The starting design is a 64-residue helical minibinder that lies against a mostly helical patch of its target, pantoate kinase from Methanobrevibacter.

Target: MKVSIFVPSNITGFFSIKEDENPLKKGSCGAGVLIDSGVKTIIQTLKKGDDENHQIQIRINGKKDPKNELITLKTIEILKPHIIKNSGKFELKDDLLINHEINVPVGSGFGTSASCSFGTAIGLSKIFNLNLSNNQAGQIAHLTEVELGSGLGDVLSQTSKGIMIRTSPGAPGIGKTNIIRDKNNFSDVLILTKTFGEIDTSSIIEDPKMKKNINKFGLIMQERIINNPTIENFMDCSYEFAKKTGLMNKELLKIVNELKKCTIGASMAMLGNTVFAIANKEDLGKIQKSDNLKAIDFKISKIYNDNIKID

Starting design: MKEFLESLKGLAPFEAVFAMEFYIETDSPDSKELYKEALKVLSGRSKKERKFIKKQIEEALKES

The two are predicted to dock like this:
């Protein structure tokens, strides 16, 4: 038995934090973009000999990675009572291998922890015949993210499409999104990304002054995007948010300003040491000719304008 | 039911609530017994946690 779940990366351009004592209502408002790079979670049975002691094995790109396995382990813990309710007990007939194929940098503003948790919840629901809806599986992933402090808006965004505005915070089924309309369903544009290392996002979010600025400017940008819901304005709002909050460091700002000269727009992925730009296909030639950008090896992705894929 | 309740002991309070609400929402014929037995299993938790879990489960049972 084998199941494969693709959950796209979410890149948040701007946000405001919404606290709540109910973790399912906790989250963020803001806006983001889904890309066709992300996490494929593959869950398969491993036939074992006559040994009855079966276990779940977790791999990141085929290898053990204890640090990055924690989100998946917690997802399994939260899901276990649901399996027991459905089957009477938690029992494995064979070993399970959960392999996350990740083709974006972890901890870099792509929401990979959310993608791993969401894919695990959907995939194990299929393996154990739980019949969870995507919203129910998403609520498990959201609870996992809240407990581990990994993010507040990625799972909700991953239930949406394209470029979306998170208009109400919370888990799938509670929070709300509006999709920015595009005449060609984003087929004419590309996403460029480059990651320059890791940053410690938890210390940034826990700073009361920074939290106040994030919420102030996040709300302003949300009002602006609602009044003019275009690709261009999403990028302009993202850039202004990153500048006014002070989250974007000088090295990122230099690259973002060069990208803005030859793309629809550019900004920082929240929260990661990552630049992202939305470009017309014709803009790629301009980037390759730029003395300031041509040496940078940007990853090119498409905007993901589709549902989570289950194979 | 007994193995289900045992599986809640290591979870955060709202994770336990979420699992119990799922149990109730799937139209289990023993949902009222779940509440009664959950009070026994919760005896090992703090007073604050017990109060929170009890309130949430009582609200869920009003819908059934």
């Amino acid at each position: 038995m084998k199941v494969s779940i693709f959950v796209p990366s979410n890149i948040t351009g701007f946000f405001s934090i919404k606290e709540d004592e109910n973790p399912l209502k906790k989250g963020s408002c803001g806006a983001g973009v889904l890309i066709d790079s992300g996490v494929k979670t593959i869950i398969q049975t491993l036939k074992k000999g006559d040994d009855e002691n079966h276990q779940i094995q977790i791999r990141i790109n085929g290898k053990k990675d204890p640090k990055n396995e924690l989100i998946t382990l917690k997802t399994i813990e939260i899901l276990k009572p649901h399996i027991i309710k459905n089957s009477g007990k938690f029992e494995l007939k064979d070993d399970l291998l959960i392999n996350h194929e990740i083709n974006v940098p972890v901890g870099s503003g792509f929401g990979t922890s959310a993608s791993c948790s969401f894919g695990t919840a959907i995939g194990l629901s299929k393996i154990f015949n739980l019949n969870l809806s995507n919203n129910q599986a998403g609520q498990i992933a959201h609870l996992t993210e809240v407990e581990l402090g990994s993010g507040l808006g990625d799972v909700l965004s991953q239930t949406s499409k394209g470029i979306m505005i998170r208009t109400s915070p919370g888990a799938p089924g509670i929070g709300k999104t509006n999709i920015i309309r595009d005449k060609n369903n984003f087929s004419d544009v590309l996403i460029l990304t480059k990651t320059f290392g890791e940053i410690d996002t938890s210390s940034i979010i826990e700073d009361p002054k920074m939290k106040k600025n994030i919420n102030k400017f996040g709300l302003i940008m949300q009002e602006r995007i609602i009044n003019n819901p275009t690709i261009e304005n999403f990028m302009d709002c993202s850039y202004e948010f990153a500048k006014k909050t002070g989250l974007m460091n000088k090295e990122l700002l230099k690259i973002v300003n060069e990208l803005k000269k030859c793309t629809i727009g550019a900004s920082m992925a929240m929260l990661g040491n990552t630049v992202f730009a939305i470009a017309n296909k014709e803009d790629l030639g301009k980037i390759q000719k730029s003395d300031n950008l041509k040496a940078i090896d940007f990853k090119i992705s498409k905007i993901y304008n589709d549902n989570i894929k289950i194979d | 039911m007994k193995e289900f309740l045992e599986s809640l002991k290591g979870l955060a309070p709202f994770e336990a609530v979420f699992a119990m609400e799922f149990y109730i929402e799937t139209d289990s014929p023993d949902s009222k017994e779940l509440y009664k037995e959950a009070l026994k299993v919760l005896s090992g938790r703090s007073k604050k946690e017990r109060k929170f879990i009890k309130k949430q489960i009582e609200e869920a049972l009003k819908e059934s």

Nothing here is measured: the structures are predicted, and each effect is judged from the computed interface.

The binder's second helix supplies most of the contact. Its F14, F18 and F22 cover a surface formed by target residues including L24, H82, L132, I140 and L143, while its E15 makes a salt bridge with target K74. From the first helix, binder F4, S7 and L8 gather around target P81.

The first design combines F4L and F14W. Binder F4 rests on target P81 and K85, and binder F14 on target N22, P23, L24 and L143. The predicted effect is strongly negative, and the binder cannot be placed reliably. Tryptophan may be too bulky, or leucine may cover too little.

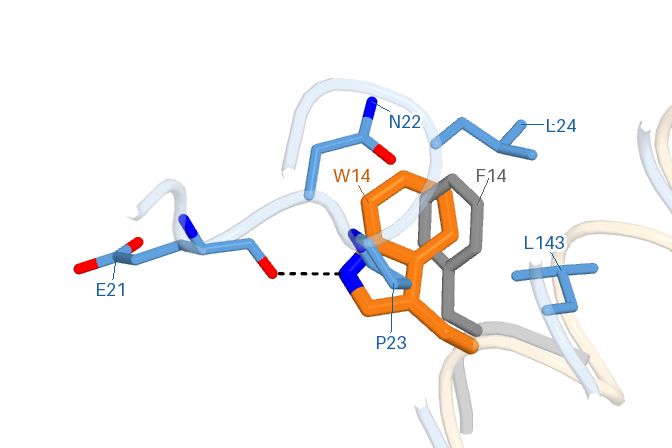
F14W beside target N22, P23, L24 and L143, with the old side chain gray, the new one orange and target residues blue. Here and below, any dashes link polar atoms that lie close in one sampled model; the text counts only contacts that most of the models share.

Next come S7A and Y23F, where the serine touches target P81 and the tyrosine touches target K85. This design is expected to be a weaker binder than the start. Both new residues keep those partners, and hydrogen bonds and a salt bridge appear elsewhere, so the contacts do not explain the decline.

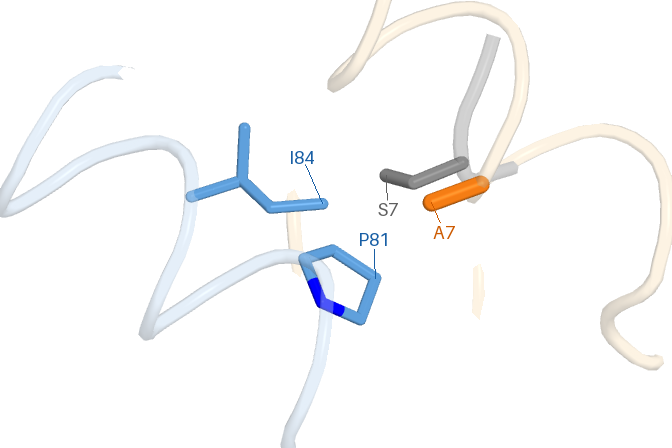
S7A near target P81 and I84.

S7G and L11I alter the same serine and a binder loop leucine that leans on target E77. Predicted binding falls far below the start, with no dependable placement. Glycine may loosen the first helix, and the branching of isoleucine near the backbone may disturb the loop.

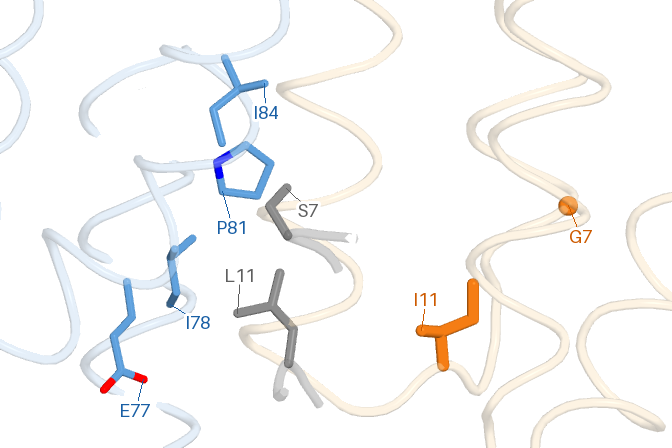
S7G and L11I laid onto the earlier design's pose, with target E77, I78, P81 and I84.

F4R and Y23Q replace two aromatic residues that meet target K85, the former also touching P81. The predicted effect is large and negative. No clear binding arrangement emerges, perhaps because polar side chains substitute poorly for rings against proline and the hydrocarbon stem of lysine.

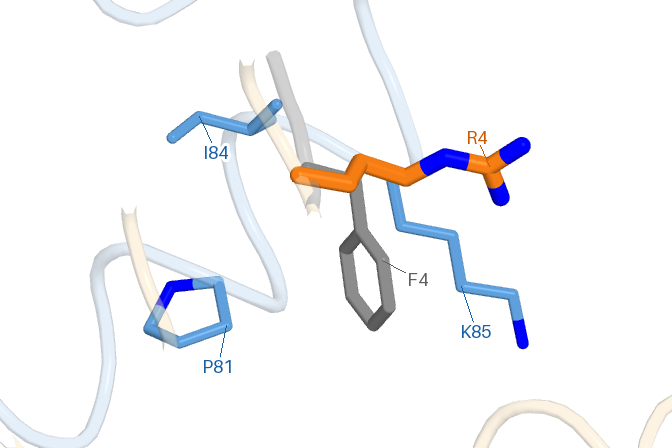
F4R beside target P81, I84 and K85.

E3R and F4N change binder neighbours that contact target K89 and target P81 and K85, respectively. A much weaker binder is expected, and its position is uncertain. Arginine could be repelled by the nearby lysine, while asparagine gives up nonpolar surface.

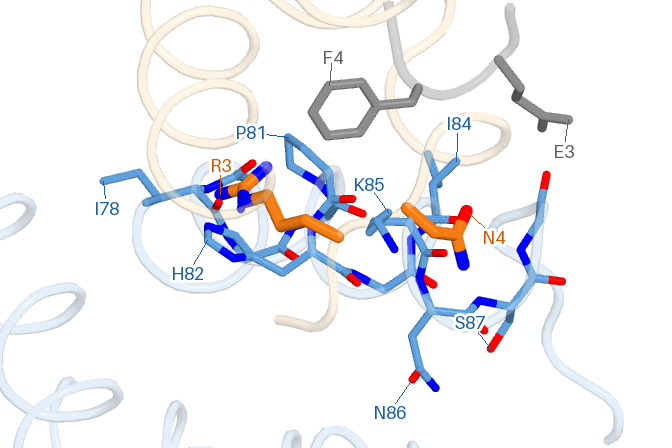
E3R and F4N laid onto the earlier design's pose, along target E77 through G88.

F18L and F22I lie on the second helix. Binder F18 contacts target L24, H82, Q139, I140 and L143, and binder F22 contacts target H82 and L132. The predicted effect is strongly positive, making this the best design so far, and both replacements carry forward. L18 keeps target Q139, I140 and L143, while I22 keeps target H82 and reaches Q136 and I140. Binder E15 also gains contact with target L143 and E147, although binder L8 leaves target P81. Smaller hydrophobic side chains may let the helix seat better, but neither replacement can be credited alone.

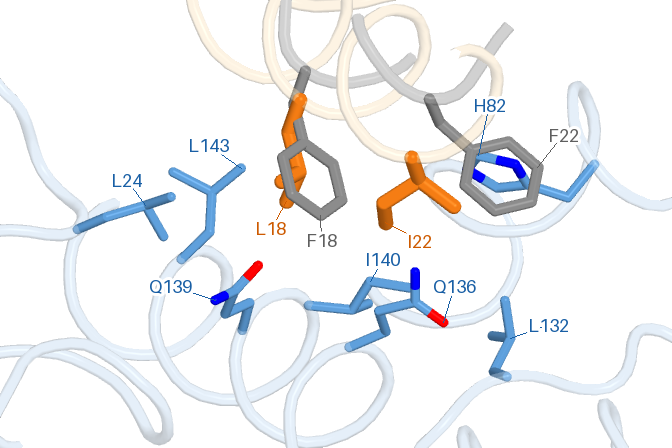
F18L and F22I among target H82, Q136, Q139, I140 and L143.

On this background, I22S and Y23H replace the isoleucine against target H82, Q136 and I140 and the tyrosine against target K85. The design is expected to bind far more weakly than the best so far. It has no trustworthy pose, plausibly because serine leaves a hydrophobic contact unfilled, though histidine may contribute.

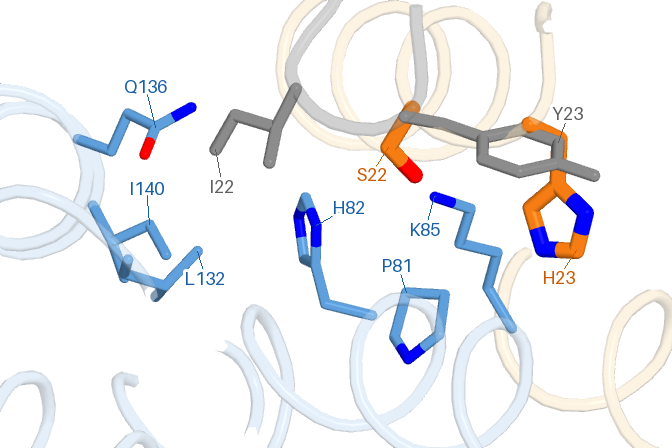
I22S and Y23H with target H82, K85, Q136 and I140.

L11G comes with E25D. Binder L11 now touches target P81, and binder E25 hydrogen-bonds to target Q136. The predicted effect is sharply negative, leaving the interface unresolved. Glycine removes the loop's nonpolar contact, and aspartate may be too short for the hydrogen bond.

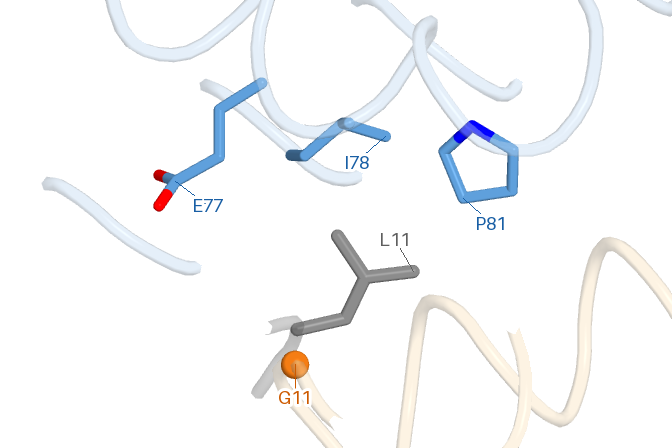
L11G near target E77, I78 and P81.

I22L and F52M change the contact with target H82, Q136 and I140 and a fourth-helix residue that only grazes target E21. Much weaker binding is predicted, without a reliable placement. Position 22 may depend on shape as well as hydrophobicity, or F52 may support the binder's own fold.

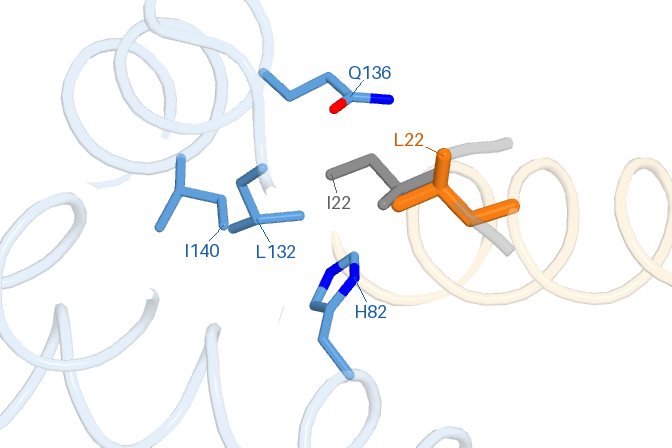
I22L among target H82, L132, Q136 and I140.

In the design with E3Y and F52R, the outgoing glutamate sits against target G88, and the phenylalanine brushes target E21. The predicted effect is negative. Y3 spreads along target K85 through G88, while R52 finds no lasting partner. The first helix gains other contacts, but binder A19 loses target P81 and binder T26 loses its hydrogen bond to target K85. Those gains may come at the second helix's expense.

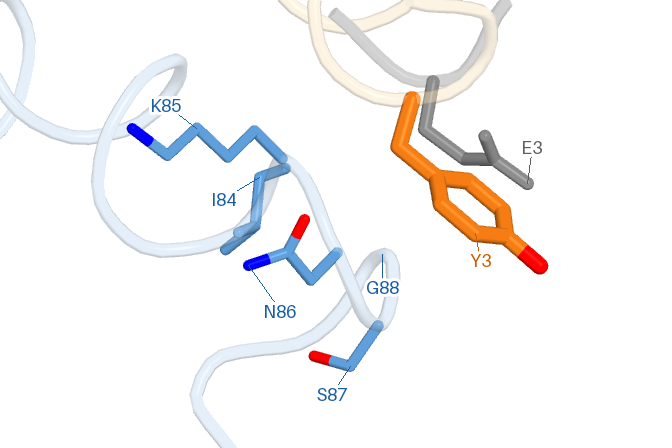
E3Y alongside target K85, N86, S87 and G88.

F4V and Y23M replace the rings resting on target P81 and K85, respectively. This is expected to be a far weaker binder. V4 shifts to target I84 and K85, and M23 touches target P81, H82 and K85. Binder L8 regains target P81 while binder L11 and A19 lose it, suggesting a less favorable fit around the proline.

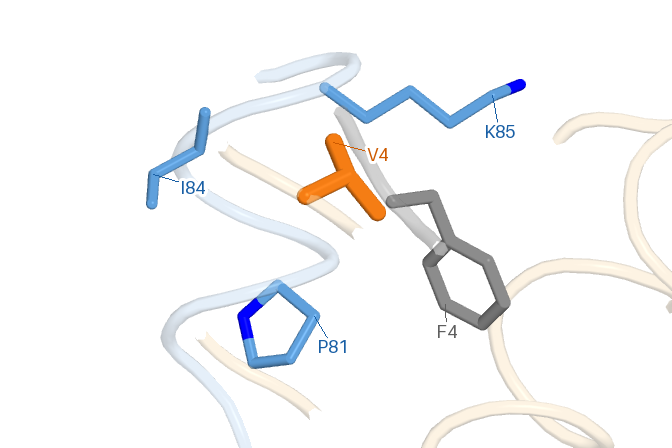
F4V with target P81, I84 and K85.

F4W enlarges the ring over target P81, and F14L removes the one against target N22, P23, L24 and L143. The computed effect is strongly negative, and no convincing complex forms. Together with the earlier F4L and F14W, this suggests that at least one site is particular about phenylalanine's shape.

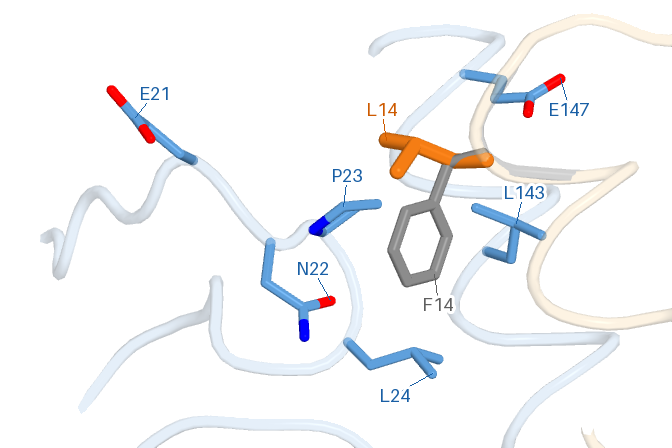
F14L beside target N22, P23, L24 and L143.

E3D and Y23D put aspartate at the contacts with target G88 and K85. Expected binding drops steeply, and the pose becomes uncertain. Any attraction to the lysine may fail to repay the lost ring, and aspartate is also a poor helix former.

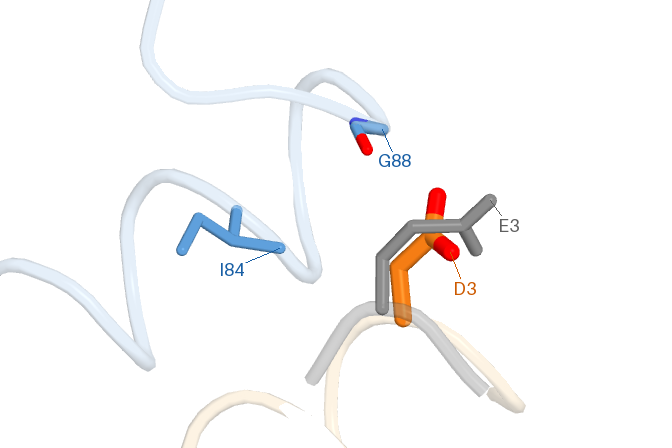
E3D near target I84 and G88.

S7Y and F52H alter the small residue against target P81 and the ring at the edge of target E21. The prediction is for a much weaker binder with no settled position. Tyrosine may crowd the first helix away, although histidine could also be responsible.

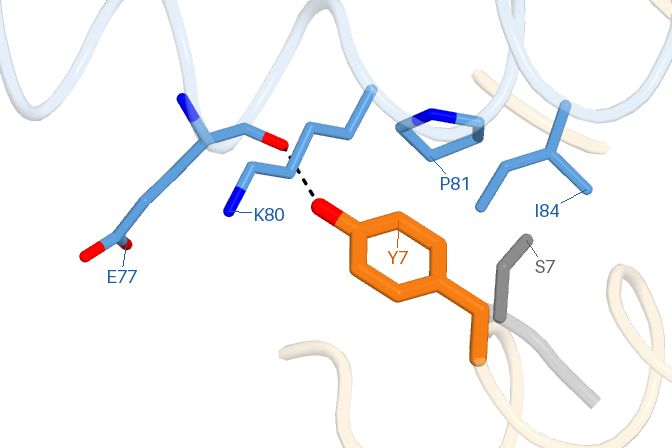
S7Y with target E77, K80, P81 and I84.

A12R and F52K add positive charges where the binder only skims target E147 and E21, respectively. The predicted effect is heavily negative. There is no dependable pose to explain it, but placing bases near target acids is evidently not sufficient.

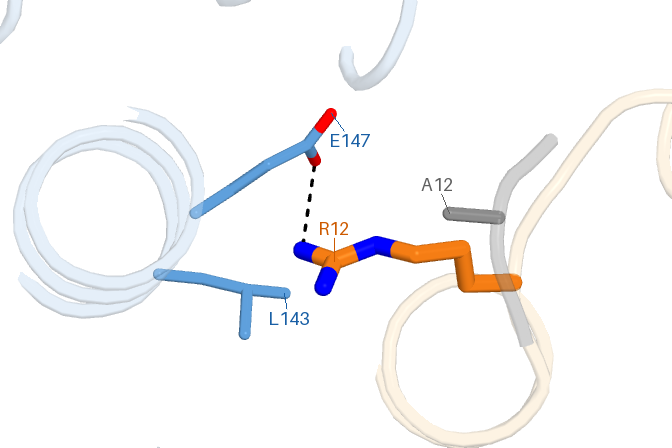
A12R near target L143 and E147.

E15D and L18V shorten two central side chains. Binder E15 pairs with target K74 and touches I78, L143 and E147, while binder L18 meets target Q139, I140 and L143. A far weaker binder is expected, and its contacts cannot be assigned. The shorter residues may fall short of their partners, and both favor helices less.

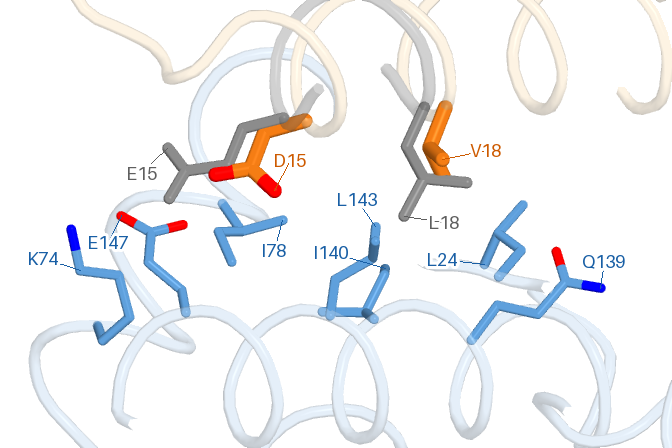
E15D and L18V among target K74, I78, Q139, I140, L143 and E147.

A12K and E21R replace binder residues in faint contact with target E147 and L24, respectively. The predicted effect is positive, and both are kept. Binder K12 lies near the like charge of target K74, and binder R21 only brushes target N22 and L24, so the contacts do not account for the gain.

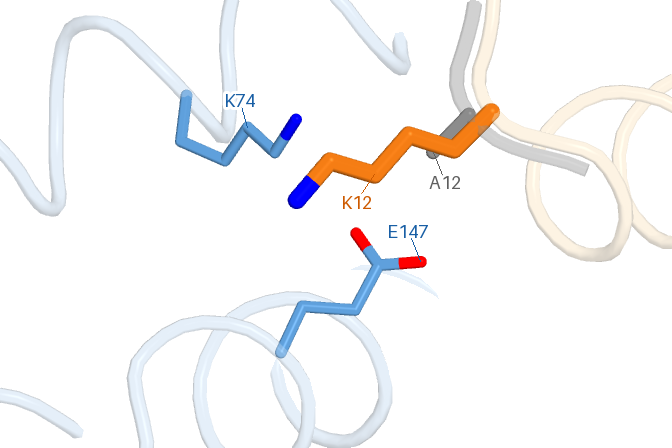
A12K near target K74 and E147.

This last design, carrying A12K, F18L, E21R and F22I, is the best overall. Its interface is modelled with confidence, and it is expected to be a much stronger binder than the start.

Final design: MKEFLESLKGLKPFEAVLAMRIYIETDSPDSKELYKEALKVLSGRSKKERKFIKKQIEEALKES

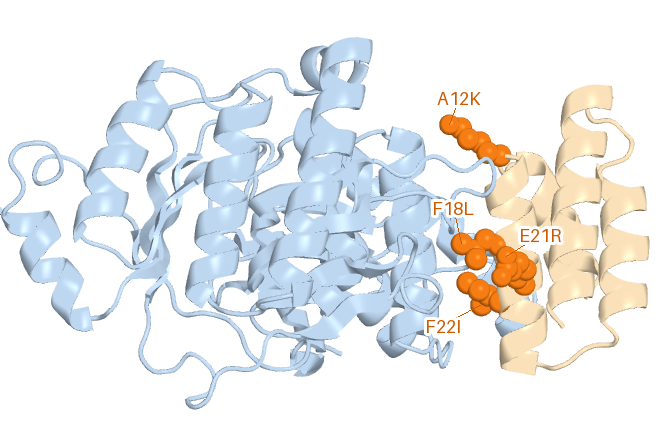
The whole final complex, with the target pale blue, the binder pale orange and side chains that differ from the start as orange spheres.

For this target, the predictions favor a second helix with a closely fitted hydrophobic face: binder F14 against target N22 to L24 and L143, and the smaller aliphatic pair L18 and I22 around target I140. They also favor keeping binder F4 and Y23 as rings over target P81 and K85, with a small serine at binder position 7. Polar contacts border this core in the best model, linking binder E15 to target K74, E25 to target Q136, T26 and D27 to target K85, K55 to target E21, and E63 to target K25. Binder K12 and R21 are favored together, for unclear reasons.

The predictions disfavor designs that make the hydrophobic contacts polar, resize binder F4 or F14, shorten binder E15 and L18 together, introduce glycine at binder position 7 or 11, or replace binder F52 despite its marginal contact. Because every replacement comes paired with another, these preferences are firmer for the combinations than for any single residue.